# Designing a minibinder against a bacterial DUF1285 protein

The target is a bacterial DUF1285 domain-containing protein.

Target sequence: MVLTEGHPETAGPLEKLARAAADEKLPPLDAWQPAVQKDMGLRISRDGAWHYLGSPIARPSLVRLLSRVMKREGEDFFLVSPVEKLRIEVEDAPFLAVELECAGESQSQRLVFRTNVDDVVIAGKAHPIWVNEDPISGEPAPYIEVRDGLWALINRSVYYELAERVIPSPNRPGQWGVFSEGCFFELGSVDASDCA

Starting binder sequence: MKKKVKKELRKFVKELMKEKGFDDEDFENSNNKFLIEFKKILNKDIDEPNEPEIMLFMEMLRLVIEISAFFYKEYKEEKKKKKKKK

This is the structural model for those sequences.
Amino acid sequence: MVLTEGHPETAGPLEKLARAAADEKLPPLDAWQPAVQKDMGLRISRDGAWHYLGSPIARPSLVRLLSRVMKREGEDFFLVSPVEKLRIEVEDAPFLAVELECAGESQSQRLVFRTNVDDVVIAGKAHPIWVNEDPISGEPAPYIEVRDGLWALINRSVYYELAERVIPSPNRPGQWGVFSEGCFFELGSVDASDCA
Amino acid sequence: MKKKVKKELRKFVKELMKEKGFDDEDFENSNNKFLIEFKKILNKDIDEPNEPEIMLFMEMLRLVIEISAFFYKEYKEEKKKKKKKK
């Protein structure tokens, strides 16, 4: 392990929260074996908003709290309690990354994301970034893993911040990406084929 | 009309919490993160439900109360064990 000199405490506020959250008690979703399964009528749209019967739910504290009991099983998403499992619908990703904090430089860079439900994660081996391409629109759709099997869509403004930090991929010519927590994540190619 | 819905919602929450065994002093002293967030909801988020979504809002509150009761039961059992070791 190489010891860091100079500024060992250069972690910003989000990084401090992400590292402190490692000690958090999470609800024991796997230990709960609810006998009752229902549909909740809840839908999470691509922009991270929660909807009931087409109407948005403006209850951020409730949304944050219930996001802690979300569980994915295959292609299905649920909110789980000790007594019931409620199916919900998710359009794209269950979460939206809405804030980015960058700390460190080069190989010591850490990219820290905060979601619309206040998860805070450091991009790295446990929280990889990946990009899908929409076959119809051709636009990139970037994501980050938040919790086991649950991910966030990286919103447009955060993606622009991320794109300002790209460097050439050390692995594949013509690809560009970012370092975080000792991992390199490819975000795509920079190509003159598209007229802007 | 919104005053009637708000009153019935608070009555629903109060009755359900009583059924689940919450008491004021032990509940207020609990420091589990889920219970802390639940207390914030009880103090702030109940006051103005959206009328078209009142049924979902009640379902969300019921779910939160069920999960909170689980954590509250664990808190009370741990407190009881600490008193016996005194």
């Amino acid at each position: 392990m190489v010891l860091t000199e100079g500024h060992p405490e250069t972690a910003g506020p989000l990084e401090k929260l992400a590292r402190a959250a490692a000690d958090e008690k999470l609800p024991p979703l796997d230990a709960w074996q609810p006998a009752v399964q229902k549909d909740m009528g809840l839908r999470i749209s691509r922009d991270g908003a929660w909807h009931y019967l087409g109407s948005p739910i403006a209850r951020p504290s409730l949304v944050r709290l219930l996001s802690r009991v979300m569980k994915r099983e295959g292609e299905d998403f649920f909110l789980v309690s000790p007594v019931e499992k409620l199916r919900i619908e998710v359009e794209d990703a269950p979460f939206l990354a809405v804030e980015l904090e960058c700390a460190g430089e080069s190989q010591s860079q850490r990219l820290v994301f905060r979601t619309n439900v206040d998860d805070v994660v450091i991009a790295g081996k446990a929280h990889p970034i990946w990009v899908n391409e929409d076959p119809i629109s051709g636009e990139p759709a970037p994501y980050i893993e938040v919790r086991d099997g649950l991910w966030a869509l990286i919103n447009r403004s955060v993606y622009y911040e991320l794109a300002e930090r790209v460097i050439p991929s050390p692995n594949r010519p013509g690809q560009w990406g970012v370092f975080s927590e000792g991992c390199f994540f490819e975000l795509g190619s920079v190509d003159a084929s598209d007229c802007a | 009309m919104k005053k009637k819905v708000k009153k019935e919602l608070r009555k629903f929450v109060k009755e359900l919490m009583k059924e689940k065994g919450f008491d004021d002093e032990d509940f207020e002293n609990s420091n589990n993160k889920f219970l802390i967030e639940f207390k914030k909801i009880l103090n702030k988020d109940i006051d103005e439900p959206n009328e078209p979504e009142i049924m979902l809002f009640m379902e969300m509150l019921r779910l939160v109360i069920e999960i909170s009761a689980f954590f509250y039961k664990e808190y009370k059992e741990e407190k009881k064990k600490k008193k016996k070791k005194k």

All structures and binding effects described here are computed, and would need experiments to confirm them.

## Variant 1: position 56

Changing the binder's L to F at position 56 is predicted to improve binding. On helix 4, the leucine reaches only target Y52 and I57, whereas the ring also meets M40, L42, W50, L62 and L66. Better filling of this hydrophobic pocket probably outweighs the hydrogen bonds lost by binder D45 and E48. This variant becomes the current lead.

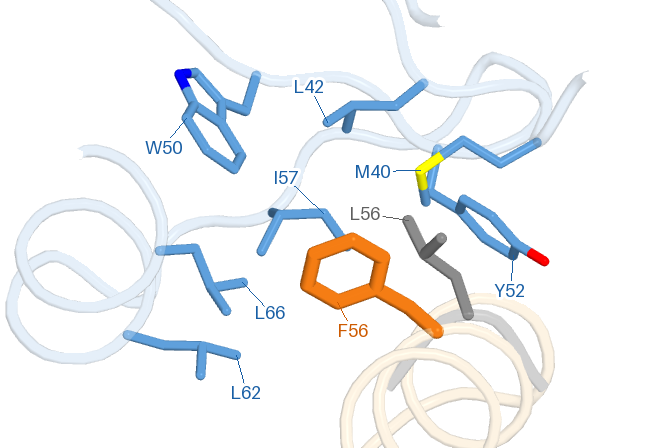
L to F at position 56 among target M40, L42, W50, Y52, I57, L62 and L66, with the old side chain gray, the new one orange and target residues blue. Here and below, any dashes link polar atoms that lie close in one sampled model; some don't hold up in repeat predictions, and the text doesn't count them.

## Variant 2: position 55

With M to S at position 55, computed binding goes down. This helix 4 methionine only grazes target Y52 and L53, and serine makes no lasting contact. Its neighbor F56 also loses target L42 and W50, so the larger residue may help seat the ring. M55 stays.

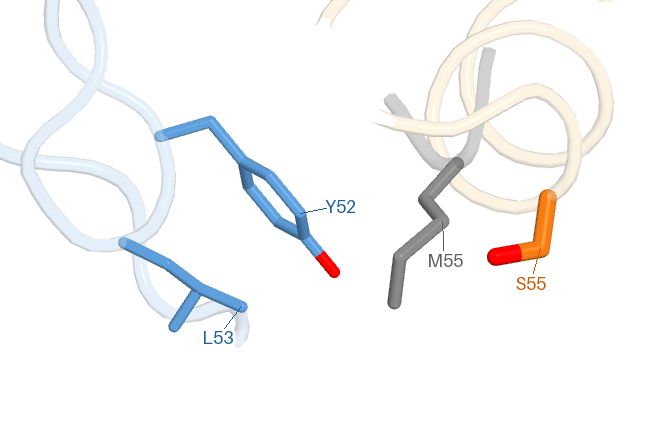
M to S at position 55, beside target Y52 and L53.

## Variant 3: positions 53 and 56

Combining E to I at position 53 with F to R at position 56 gives a far poorer predicted binder. Isoleucine loses the salt bridge to target R59, while arginine leaves most of the pocket and hydrogen-bonds to target S55 and the L53 backbone. The binder shifts, plausibly because a charge is costly to bury. Neither substitution is kept.

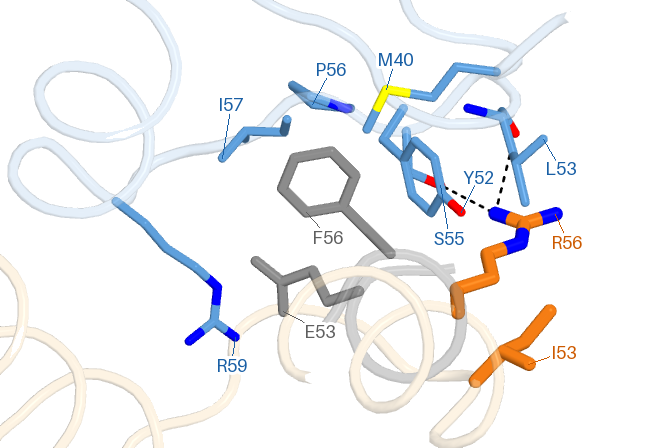
F to R at position 56 and E to I at position 53, near target Y52, L53, S55 and R59.

## Variant 4: positions 57 and 70

F to A at position 57 and F to N at position 70 together weaken the modelled interaction, and are dropped. Alanine no longer reaches target R59 and L62, and asparagine keeps target P82 but loses P28 and W32. Helix 4 sheds nonpolar surface at both sites, and either loss could be responsible.

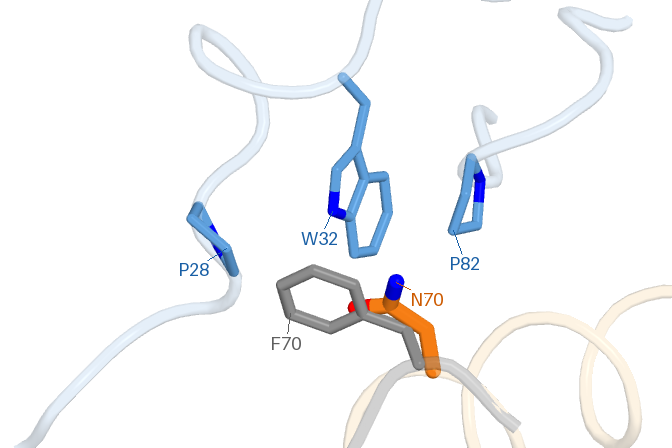
F to N at position 70, with target P28, W32 and P82.

## Variant 5: position 62

Substituting R to Q at position 62 leaves computed binding about the same. The helix 4 arginine forms a salt bridge with target E84 but also sits near the positive K38. Glutamine removes both attraction and repulsion, which may roughly cancel. The current lead keeps R62.

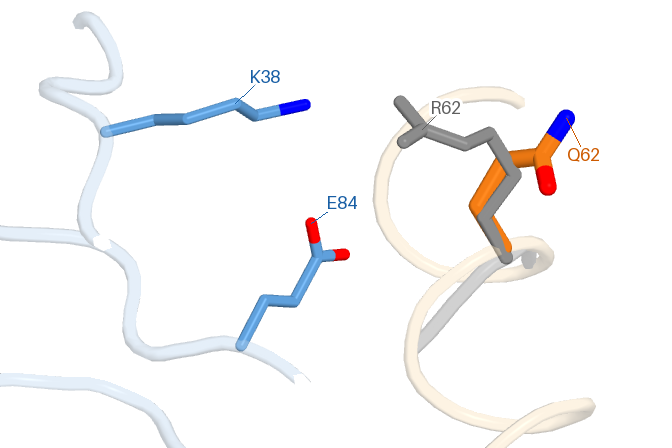
R to Q at position 62, near target K38 and E84.

## Variant 6: positions 55 and 71

M to L at position 55, paired with F to L at position 71, makes little difference to predicted binding. Binder L55 brushes target Y52 and L53 as methionine does, while L71 only skims target P27 and P28, where the ring rests. Close packing there appears dispensable, but neither leucine is adopted.

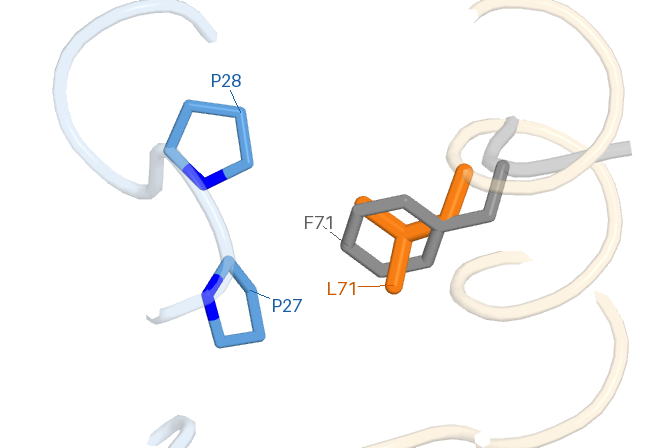
F to L at position 71, beside target P27 and P28.

## Variant 7: positions 56 and 63

Computed binding falls steeply with F to D at position 56 and L to R at position 63. Aspartate touches only target Y52 and L53, vacating most of the pocket. Arginine trades packing against target V80 and S81 for a hydrogen bond to Y52 and a salt bridge with E84, but approaches the like-charged K38. The binder is displaced, and the new polar contacts apparently cannot replace the hydrophobic ones. The current lead stands.

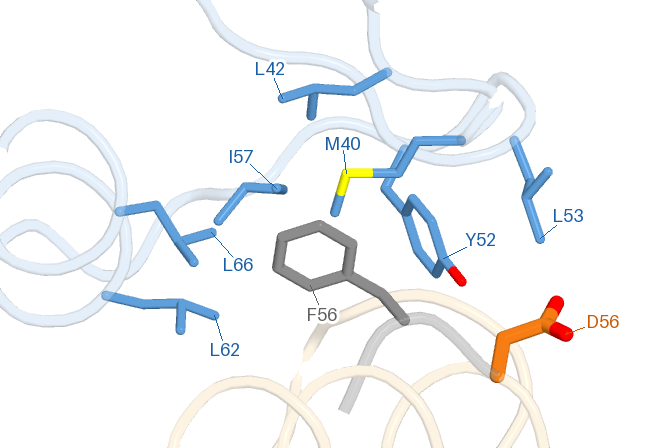
F to D at position 56, among target M40, Y52, L53, I57 and L62.

## Variant 8: position 67

On its own, I to K at position 67 is predicted to impair binding severely. The helix 4 isoleucine nestles against target W32, V69 and S81. With lysine, the binder cannot be placed reliably, so there are no new contacts to interpret, though a charge probably suits this largely nonpolar site poorly. Lysine is discarded.

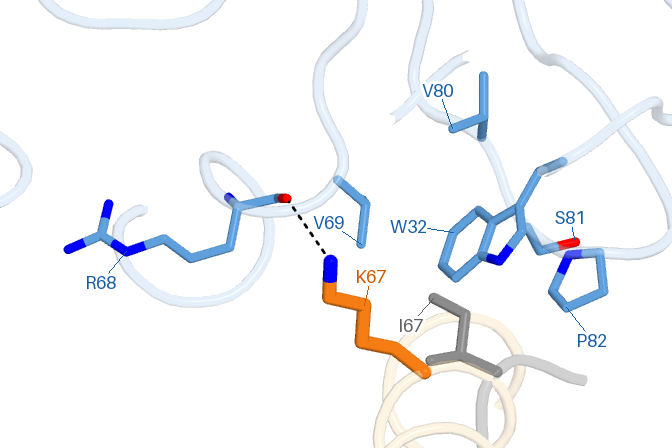
I to K at position 67, with target W32, V69 and S81.

## Variant 9: positions 46 and 64

The modelled interaction gets stronger with I to L at position 46 and V to L at position 64. In the binder's loop, either residue at 46 hardly reaches target R59. On helix 4, the longer L64 turns a glancing contact with target L66 into proper packing, and elsewhere binder E48 regains its backbone hydrogen bond to target R59. Either substitution could contribute, and both enter the current lead.

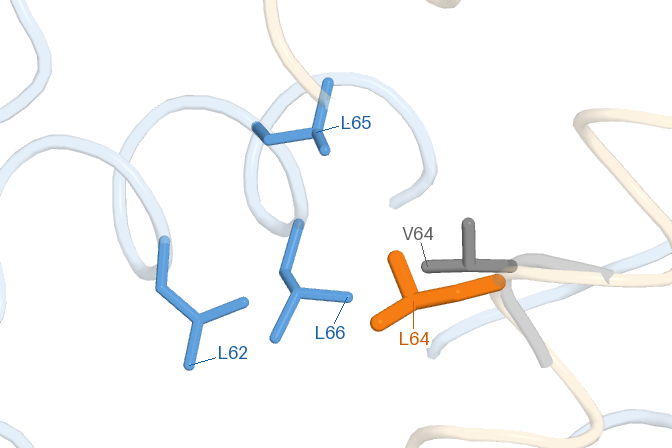
V to L at position 64, facing target L62, L65 and L66.

## Variant 10: positions 41 and 63

I to S at position 41 with L to F at position 63 yields a much poorer predicted binder. On helix 3, serine retains target S61 but loses L62 and L65. Binder F63 adds target L66, V69 and E84, yet F56 slips off target W50. Lost helix 3 packing, crowding by the ring, or both could explain this. Neither change survives.

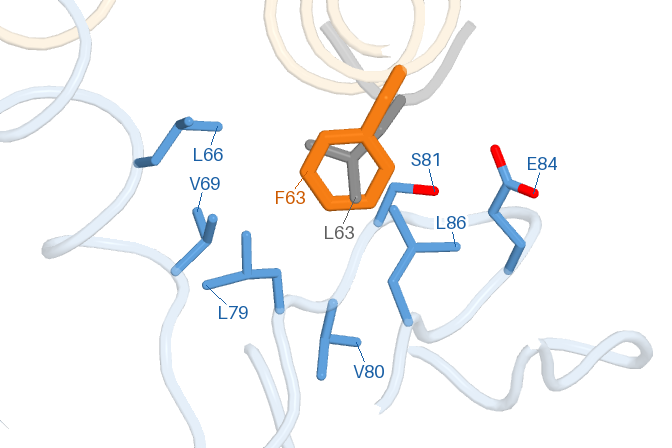
L to F at position 63, among target L66, V69, L79, E84 and L86.

## Variant 11: positions 34 and 38

After F to H at position 34 and F to L at position 38, computed binding drops sharply. Both helix 3 phenylalanines lie against target L65, whereas histidine merely brushes target P27 and leucine finds no stable partner. Binder I41 loses L65 too, suggesting that covering this leucine matters. Both phenylalanines remain.

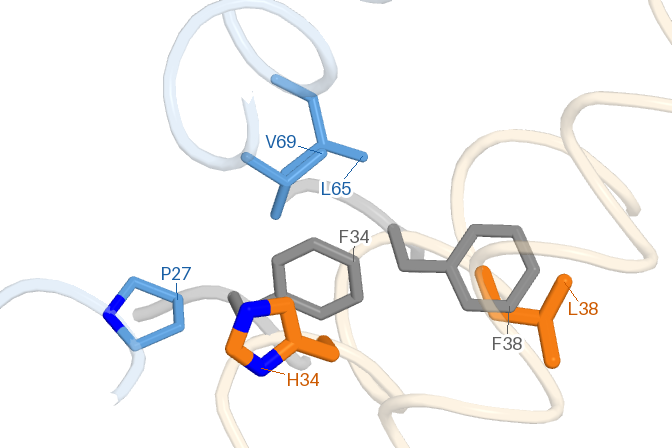
F to H at position 34 and F to L at position 38, with target P27, L65 and V69.

## Variant 12: positions 33 and 56

K to R at position 33 plus F to M at position 56 leaves the modelled interaction essentially unchanged. On helix 3, arginine preserves the salt bridge to target E24. Methionine reaches only target Y52 and I57, but binder M60 picks up Y52, I57 and L62, perhaps compensating for the missing ring. The current lead is retained.

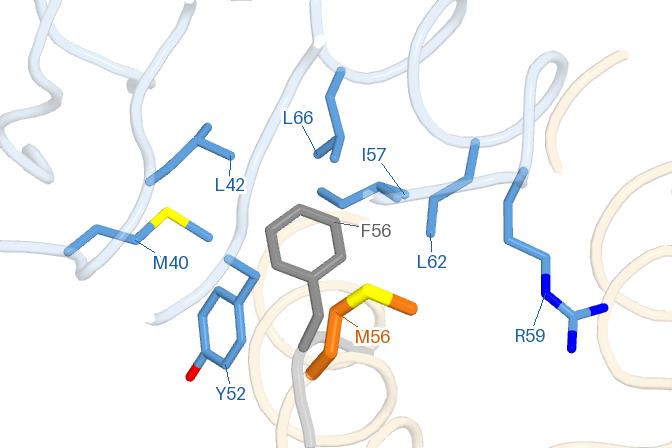
F to M at position 56, among target M40, Y52, I57 and L62.

## Variant 13: positions 66 and 70

Predicted binding holds about level with E to Q at position 66 and F to L at position 70, both on helix 4. Glutamine keeps target V83 and adds hydrogen bonds to S81 and E84, while leucine holds target W32 and P82 but loses P28. Gains and losses may balance, and neither substitution is carried forward.

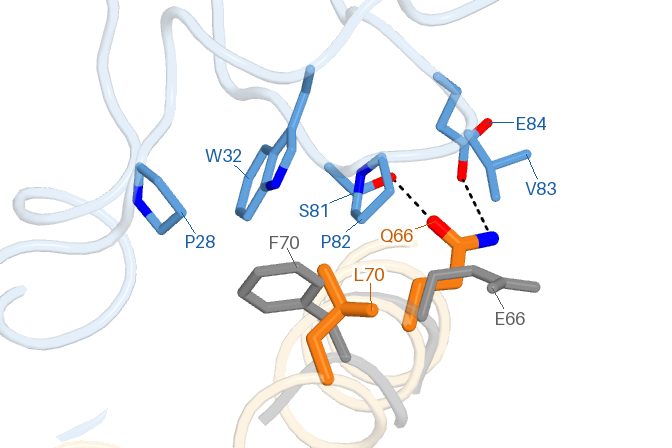
E to Q at position 66 and F to L at position 70, near target P28, W32, S81 and E84.

## Variant 14: positions 55 and 60

Together, M to I at position 55 and M to E at position 60 are predicted to impair binding. Their own contacts do not explain it: isoleucine still meets target Y52, and glutamate still meets target M40 and L66. Burying a carboxylate among nonpolar residues is a plausible cost, though untested alone. Both methionines stay.

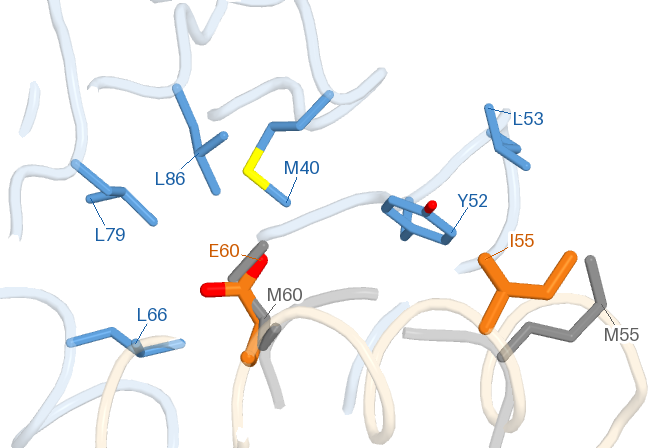
M to E at position 60 and M to I at position 55, with target M40, Y52 and L66.

## Variant 15: positions 56 and 59

The variant with F to L at position 56 and E to M at position 59 is a poorer predicted binder. Leucine again reaches only target Y52 and I57. A turn along helix 4, methionine preserves packing against target M40 and Y52 but loses glutamate's hydrogen bond to Y52. Both losses may count, and the pair is set aside.

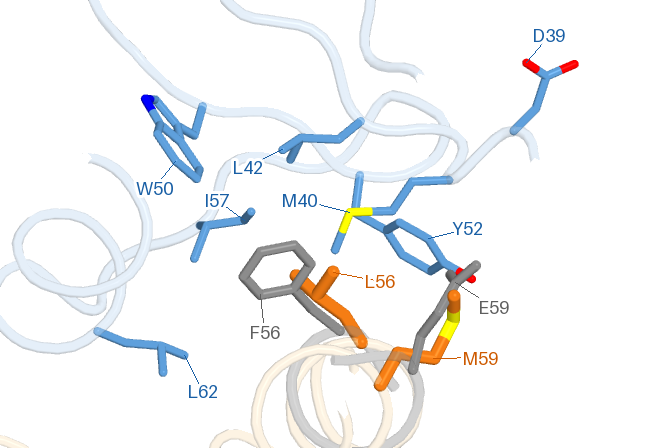
F to L at position 56 and E to M at position 59, among target M40, W50, Y52 and I57.

## Variant 16: positions 67 and 70

With I to V at position 67 and F to Y at position 70, computed binding goes up. Valine keeps target W32, V69 and S81, while tyrosine keeps target P28 and W32 but releases P82. These contacts offer no clear explanation. The benefit may lie in nearby adjustments, as binder E74 gains a salt bridge with target K25 and binder M60 reaches target L79. Both substitutions join the current lead.

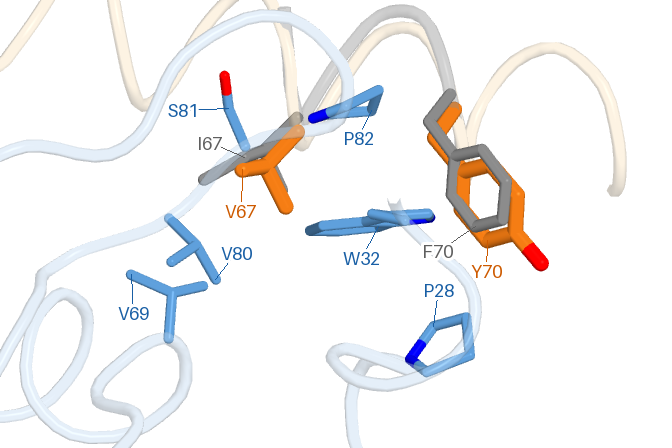
I to V at position 67 and F to Y at position 70, with target P28, W32, V69, S81 and P82.

## Variant 17: positions 45 and 67

D to Y at position 45 and V to H at position 67 make the modelled interaction far weaker. In the loop, tyrosine touches target R59 and L62 but loses aspartate's hydrogen bonds to them. Histidine gains a hydrogen bond to the target V80 backbone, yet puts a larger, polar ring beside W32 and V69. Either could be the cause, and neither is kept.

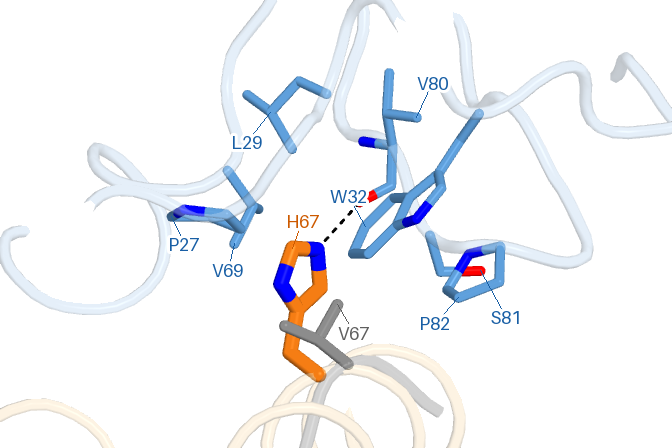
V to H at position 67, among target P27, W32, V69, V80 and S81.

## The final design

Variant 16 is the best overall, and a far better predicted binder than the start. It carries L46, F56, L64, V67 and Y70.

Final binder sequence: MKKKVKKELRKFVKELMKEKGFDDEDFENSNNKFLIEFKKILNKDLDEPNEPEIMFFMEMLRLLIEVSAYFYKEYKEEKKKKKKKK

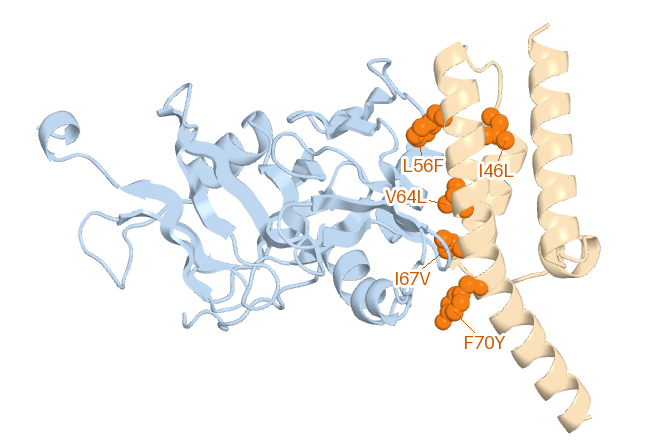
The final complex, with the target pale blue, the binder pale orange and side chains that differ from the start as orange spheres.

## What this target wants from a binder

The predictions favor a hydrophobic face on binder helix 4. The clearest preference is phenylalanine at 56, in the pocket around target W50, Y52 and I57, although methionine is tolerated alongside R33. The best design supports it with F57, M60, L63 and L64, then a compact aliphatic residue at 67 and tyrosine at 70 against target W32. On helix 3, large nonpolar residues at 34, 38 and 41 cover target L65.

Around this core, the predictions favor keeping binder D45 and E53 against target R59, and binder E59 against target Y52, though that evidence comes from paired substitutions. Binder positions 62, 66 and 71 look more forgiving. The substitutions most clearly disfavored on their own are lysine at 67 and serine at 55. Paired variants also argue against charges at 56, 60 and 63, histidine at 67, and trimming the nonpolar side chains of helix 3.